The binder covered a long, helical face of the FlgN protein from an unclassified Candidatus Epulonipiscium, a surface on which hydrophobic side chains lay among charged and polar ones. The starting design was a 63-residue minibinder with two helices. Nothing was tested at the bench: all structures and effects on binding were computed.

Target sequence: MTKEINDLIQLLKNVADKLIQIQNITLNQSQILLSNEDEDNKVTLLEEMNRYKEELTGEMETIEKKFEERYFERRKGNIEKNVILVLQKNIQEILNLKKEVINLERTNVTIMQTKSKELLGPMKVIKNVNSAITAYKKFSKHSGSI

Starting binder sequence: MFPPPSSSSRLKKSFAKNLPSYVESAKKFLAIKLELSDDDDENEELAEEYEDFEEFLDEAEEE

Each candidate carried mutations in the binder and was compared with the baseline, the best design up to that point.

## Candidate 1

Predicted affinity after L11Q/S25D/L30R/L36E was greatly reduced. Binder L11 and L30, in the first helix, had rested on target V43, L46, E47 and M112 and on L95, respectively. S25 had hydrogen-bonded to target K98, and loop residue L36 had lain against target Y71, I84, L87 and Q88. The variant could not be placed reliably. Making three leucines polar or charged plausibly removed hydrophobic support, although no mutation could be blamed individually.

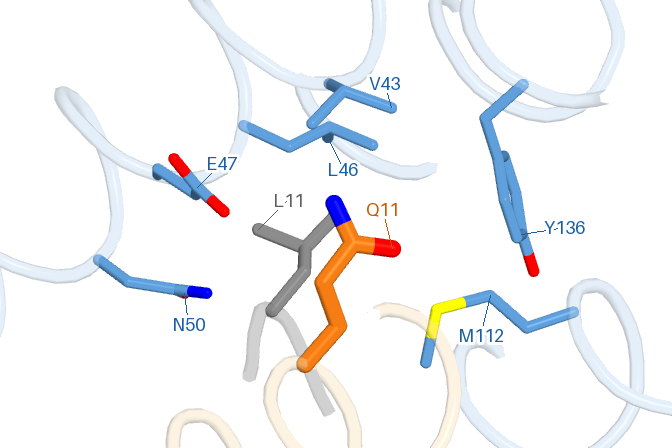
Binder L11Q near target V43, L46, E47 and M112, with the old side chain gray, the new one orange and target residues blue. Here and below, any dashes link polar atoms that lie close in one sampled model; the text goes by what most predictions agree on, which may be fewer bonds.

## Candidate 2

With A26Q/F29K/K33I/S37T in place, the target was predicted to be engaged far worse than by the baseline. Binder F29, in the first helix, had filled a largely hydrophobic site formed by target L12, E64, F67, I91, I94, L95 and K98. Lysine formed a salt bridge with E64 but lost much of that packing and brought its charge close to K98, a likely cause of the decline. Binder I33 kept target I91 but lost Q92, Q26 packed on target L95, and T37 remained peripheral.

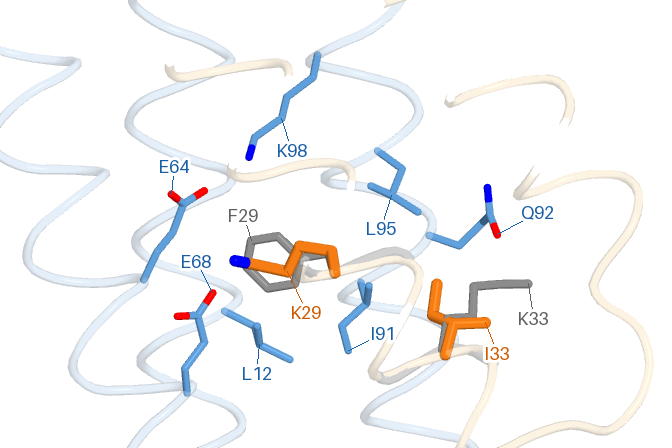
Binder F29K and K33I among target E64, I91, Q92, L95 and K98.

## Candidate 3

Variant K12L/N18Q/Y22L/E42L behaved as an improved binder in the model. In the first helix, L12 kept the lysine's contacts with target V109 and M112, with a side chain better suited to them. Q18 hydrogen-bonded to target T57 and reached K53 and E105. L22 gave up the tyrosine's contacts with target T57 and M60 but kept hydrophobic V101 and I102, while L42 made no lasting contact. The gain could not be apportioned, and all four mutations entered the baseline.

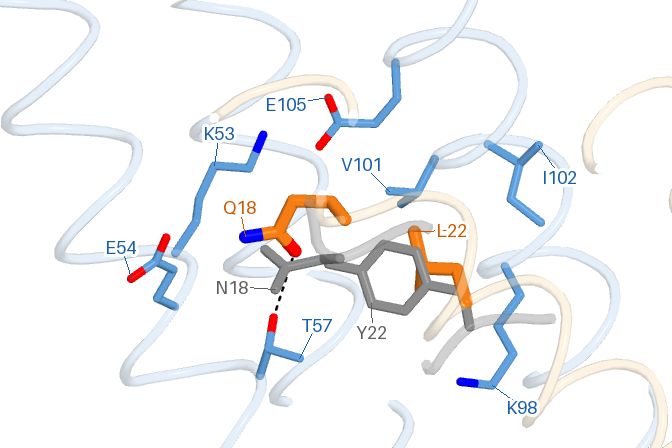
Binder Y22L and N18Q beside target K53, T57, V101, I102 and E105.

## Candidate 4

For the K33L variant, computed binding improved. The lysine, late in the first helix, had packed on target I91 and Q92 and hydrogen-bonded to Q88 and Q92. Leucine packed on all three without those bonds, and binder Y50 gained a hydrogen bond to target Q92 and contact with L95. An uncharged, hydrophobic side chain apparently suited the surface around I91 better. K33L was carried forward.

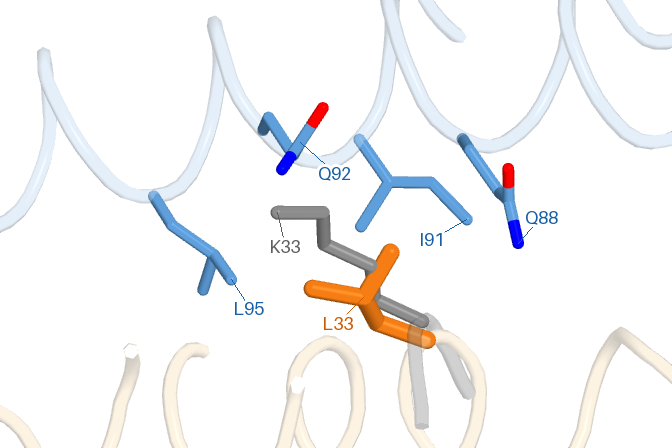
Binder K33L against target Q88, I91, Q92 and L95.

## Candidate 5

Predicted affinity after Q18A was essentially unchanged. The glutamine had lain against target K53 and E105, whereas alanine only grazed E105. Those contacts therefore seemed dispensable, and the baseline kept Q18.

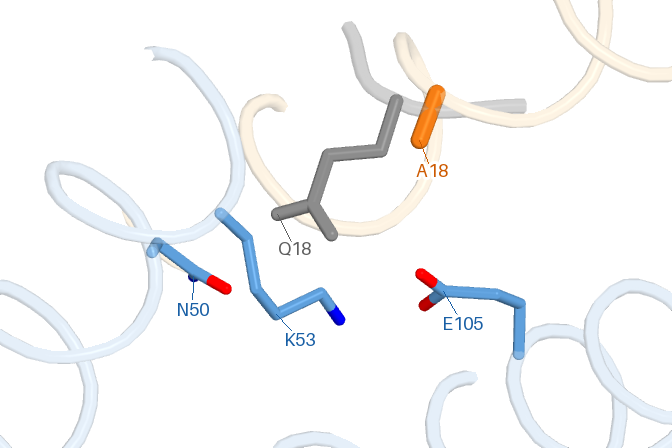
Binder Q18A near target N50, K53 and E105.

## Candidate 6

With L46F in place, modelled engagement of the target was far worse. Binder L46, in the second helix, had only brushed target Q88 and Q92. Phenylalanine packed on Q92, but binder Y50 lost its hold on target Q92 and L95, and A26 left target K98. The bulkier ring may have disturbed neighbouring interactions worth more than its own.

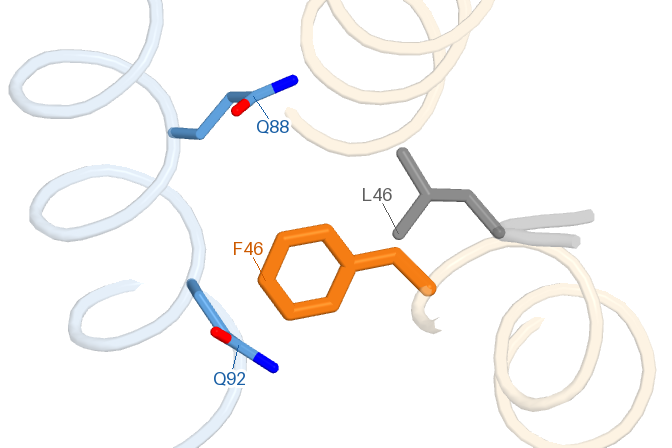
Binder L46F beside target Q88 and Q92.

## Candidate 7

Variant F15K behaved as a severely compromised binder in the model. The phenylalanine, in the first helix, had packed on target Q29, N108 and M112. Lysine hydrogen-bonded to Q29, paired with E105 and touched V109 and M112, but also approached the positive charge of target K53. The polar bonds apparently could not repay that repulsion and the loss of the ring.

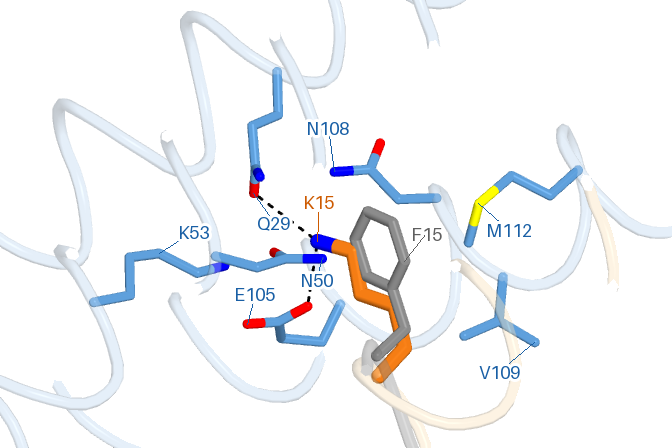
Binder F15K among target Q29, K53, E105, N108 and M112.

## Candidate 8

For the S8A/L19I/L30F/E49L variant, computed binding deteriorated sharply. Binder I19 still met target I102 and E105, F30 still met L95, and A8 grazed M112. L49, in the second helix, gained packing on target L95 and K99. However, the binder shifted, losing the contact of L36 with target L87 and the bond from Y50 to target Q92. The mutated residues' own contacts did not explain the decline.

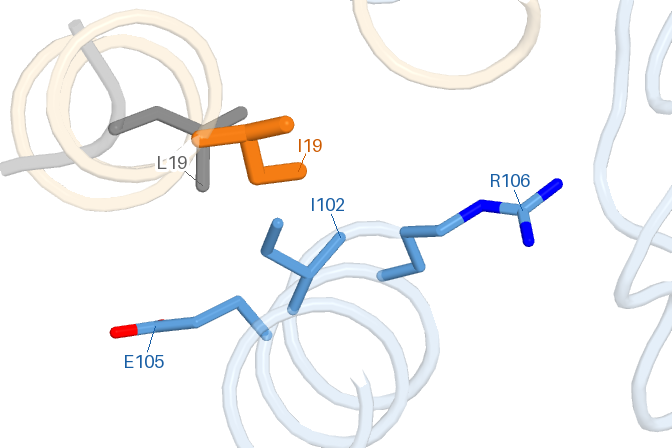
Binder L19I next to target I102, E105 and R106.

## Candidate 9

Predicted affinity after P4S/L11V/Y50F/E63V was greatly reduced. Binder V11 retained the leucine's partners, and position 4 stayed clear of the target. F50 packed on target L95 and K99 but lacked the hydroxyl to bond with Q92, while terminal V63 forfeited the salt bridge to target R106. These polar losses may have mattered, as may the shorter reach of valine at position 11.

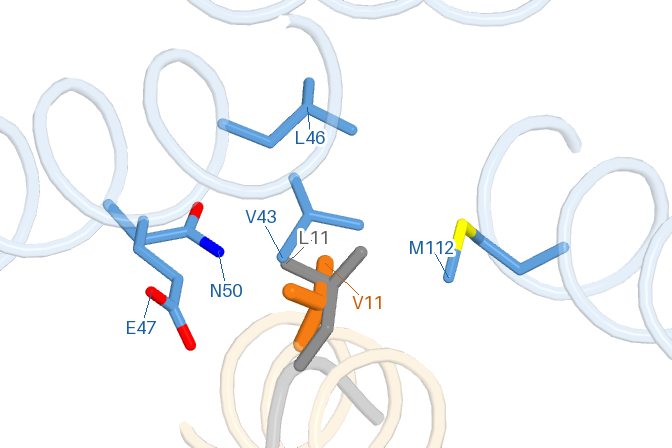
Binder L11V against target V43, L46, E47 and M112.

## Candidate 10

With S14N/F15I/E35Y/L57N in place, predicted engagement fell far below that of the baseline. Binder N14 lost the serine's hydrogen bond to target N50. I15 kept target Q29 and M112 and gained a backbone bond to K53, but lost N108. Y35 lay on target R75 without the charge for a salt bridge, and N57 made no stable contact. Any of the losses along the first helix could have contributed.

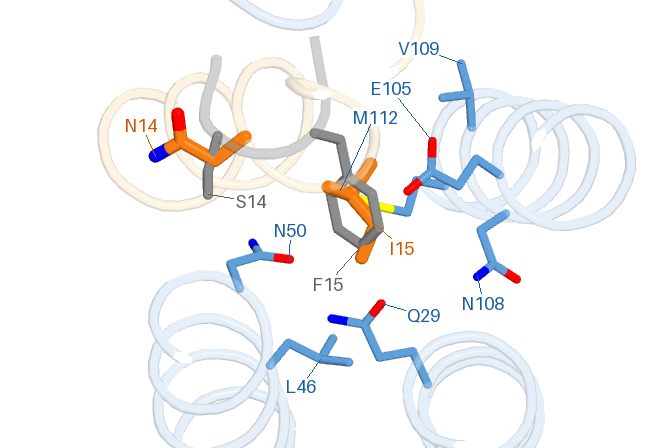
Binder F15I and S14N near target Q29, N50, N108 and M112.

## Candidate 11

Variant E35D/Y50R/L57M/E63D behaved as a heavily compromised binder in the model. Binder D35 preserved the salt bridge with target R75 and added a hydrogen bond to Y71. R50, however, lost the tyrosine's contacts with target Q92 and L95, the shorter D63 no longer paired with target R106, and M57 stayed off the surface. The losses at positions 50 and 63 seemed the likelier causes.

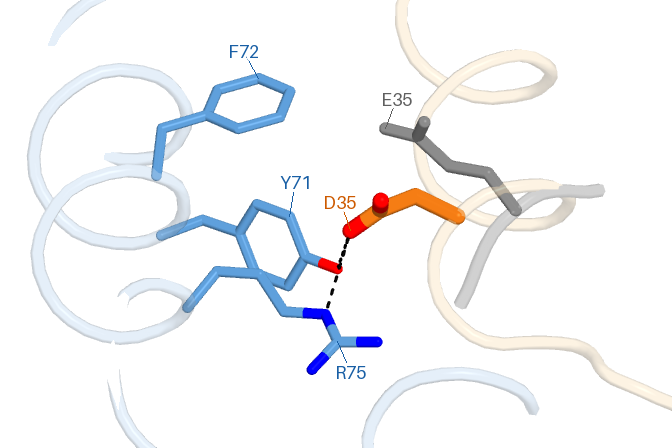
Binder E35D beside target Y71, F72 and R75.

## Candidate 12

For the M1N variant, computed binding persisted about unchanged. The N-terminal methionine had merely brushed target I146, and asparagine found no lasting partner. This end of the binder appeared to contribute little, and the baseline stood.

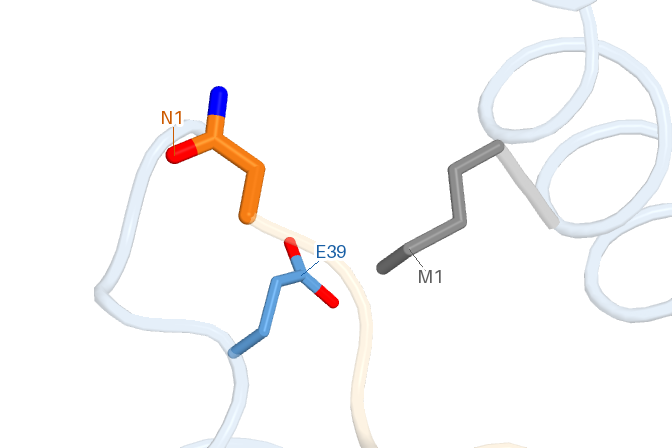
Binder M1N and target E39, with the old binder laid onto the new pose.

## Candidate 13

Predicted affinity after L11A/Q18F/L30Y/E49K was reduced. Binder A11 was too small to maintain the leucine's packing on target V43, L46, E47 and M112. F18 added contacts with target I22 and V101, Y30 stayed on L95, and K49 remained marginal. The new aromatic packing may have offset only part of the loss at position 11.

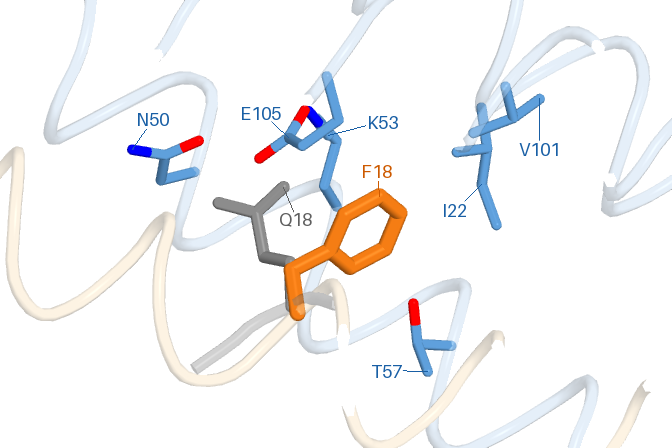
Binder Q18F among target I22, K53, V101 and E105.

## Candidate 14

With P3F in place, the target was predicted to be engaged about as well as by the baseline. The proline, in the N-terminal loop, had made no stable contact, whereas phenylalanine packed on target V43. A contact from a presumably flexible tail seemed to be worth little, and the mutation was not kept.

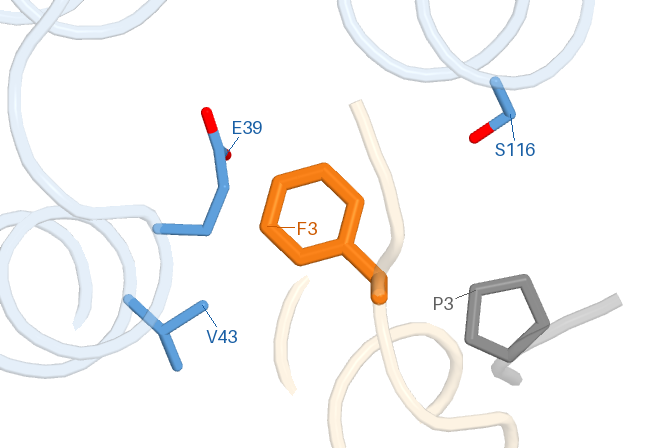
Binder P3F near target E39, V43 and S116, with the old binder laid onto the new pose.

## Candidate 15

Variant S8N/R10K/K28L/L57V behaved as a much weaker binder in the model. Binder N8 hydrogen-bonded to target S116 and L28 packed on target E68 and F72, but K10 lost the arginine's salt bridge to target E47, and V57 sat clear of the surface. The binder also moved, separating from target L87 and breaking the bond from Y50 to target Q92. The new contacts apparently did not compensate.

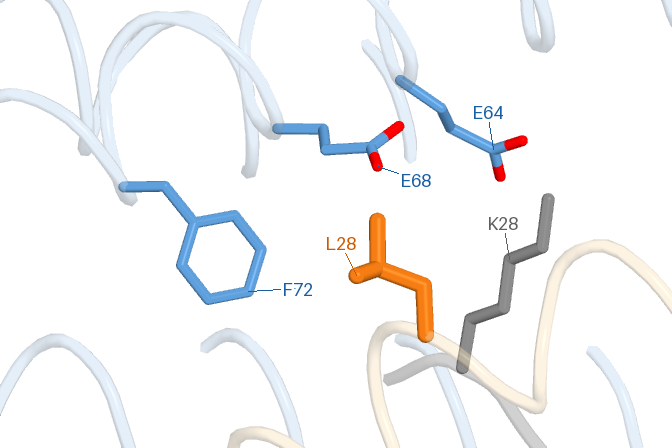
Binder K28L beside target E64, E68 and F72.

## Candidate 16

For the S7A variant, computed binding remained much the same. Serine, early in the first helix, had only skimmed target V43 and E47, and alanine skimmed V43. The hydroxyl seemed unimportant, and the baseline was retained.

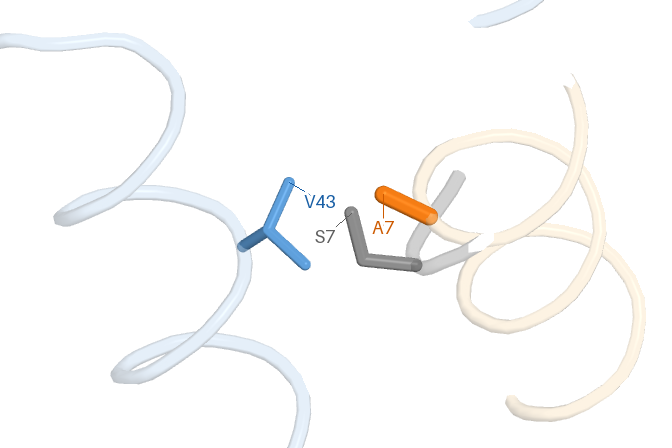
Binder S7A near target V43.

## Candidate 17

Predicted affinity after L12Y/I32M/F56D/E59Q was greatly reduced. Binder Y12 moved from target M112 to V109 and Q113, M32 exchanged target F72 for F67 while keeping Y71, and Q59 lost a faint contact with R106. In the second helix, F56 had covered target K99, I102 and N103, which the small, charged aspartate left behind. That was the most plausible cause, though it was not isolated.

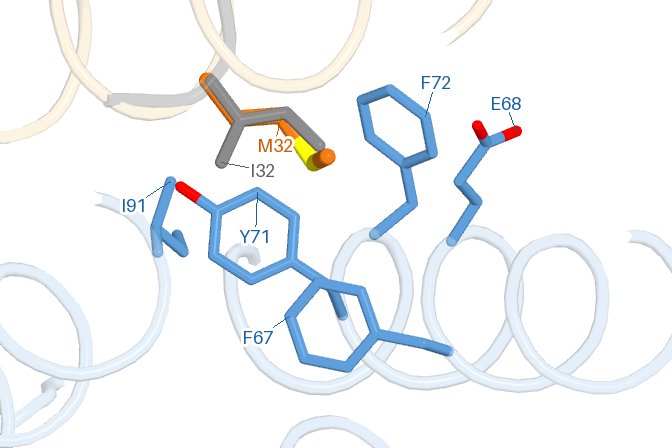
Binder I32M against target F67, Y71 and F72.

## Candidate 18

With L22Q in place, modelled engagement of the target was far worse. The leucine, midway along the first helix, had packed on target V101 and I102. Glutamine kept I102 and hydrogen-bonded to K98 but lost V101, and more distant contacts with target L87 and Q92 also lapsed. A polar amide appeared poorly suited to this hydrophobic patch.

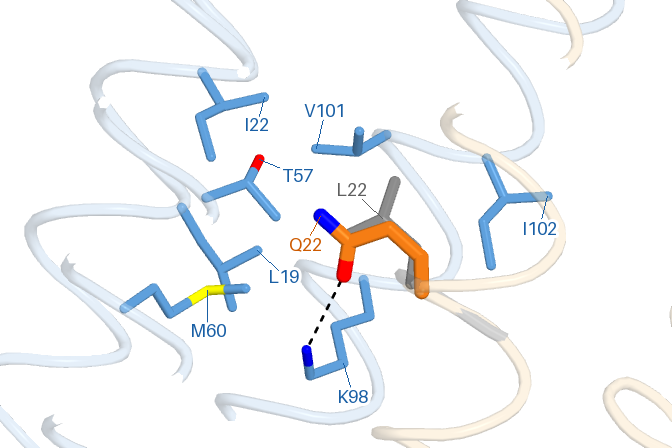
Binder L22Q among target K98, V101 and I102.

## What the predictions favored

The best design was candidate 4, which carried K12L/N18Q/Y22L/K33L/E42L. It had a confidently modelled interface and was predicted to bind far better than the starting design.

Final binder sequence: MFPPPSSSSRLLKSFAKQLPSLVESAKKFLAILLELSDDDDLNEELAEEYEDFEEFLDEAEEE

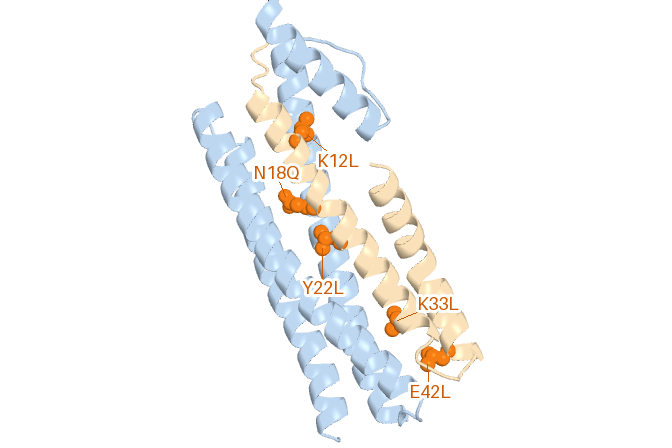
The final complex, with the target pale blue, the binder pale orange and side chains that differ from the start as orange spheres.

The predictions favored a row of hydrophobic side chains along the binder's first helix. Single mutations supported phenylalanine at position 15 against target Q29, N108 and M112, leucine at 22 against V101 and I102, and leucine at 33 against I91. Combined mutations suggested, less firmly, a need for binder L11 near target V43 and L46, F29 in the site around target F67, I91 and L95, and L36 against target Y71 and L87. From the second helix, Y50 on target Q92 and L95 and F56 on target I102 appeared to give further support.

Polar links accompanied this packing, from binder R10, S14, E35 and E63 to target E47, N50, R75 and R106, respectively, although none was tested alone. Binder positions 1, 3, 7 and 18 tolerated the single mutations tried. The predictions argued against added bulk at binder position 46 and against polar or charged side chains at hydrophobic positions such as 15 and 22, even when they formed new hydrogen bonds or salt bridges.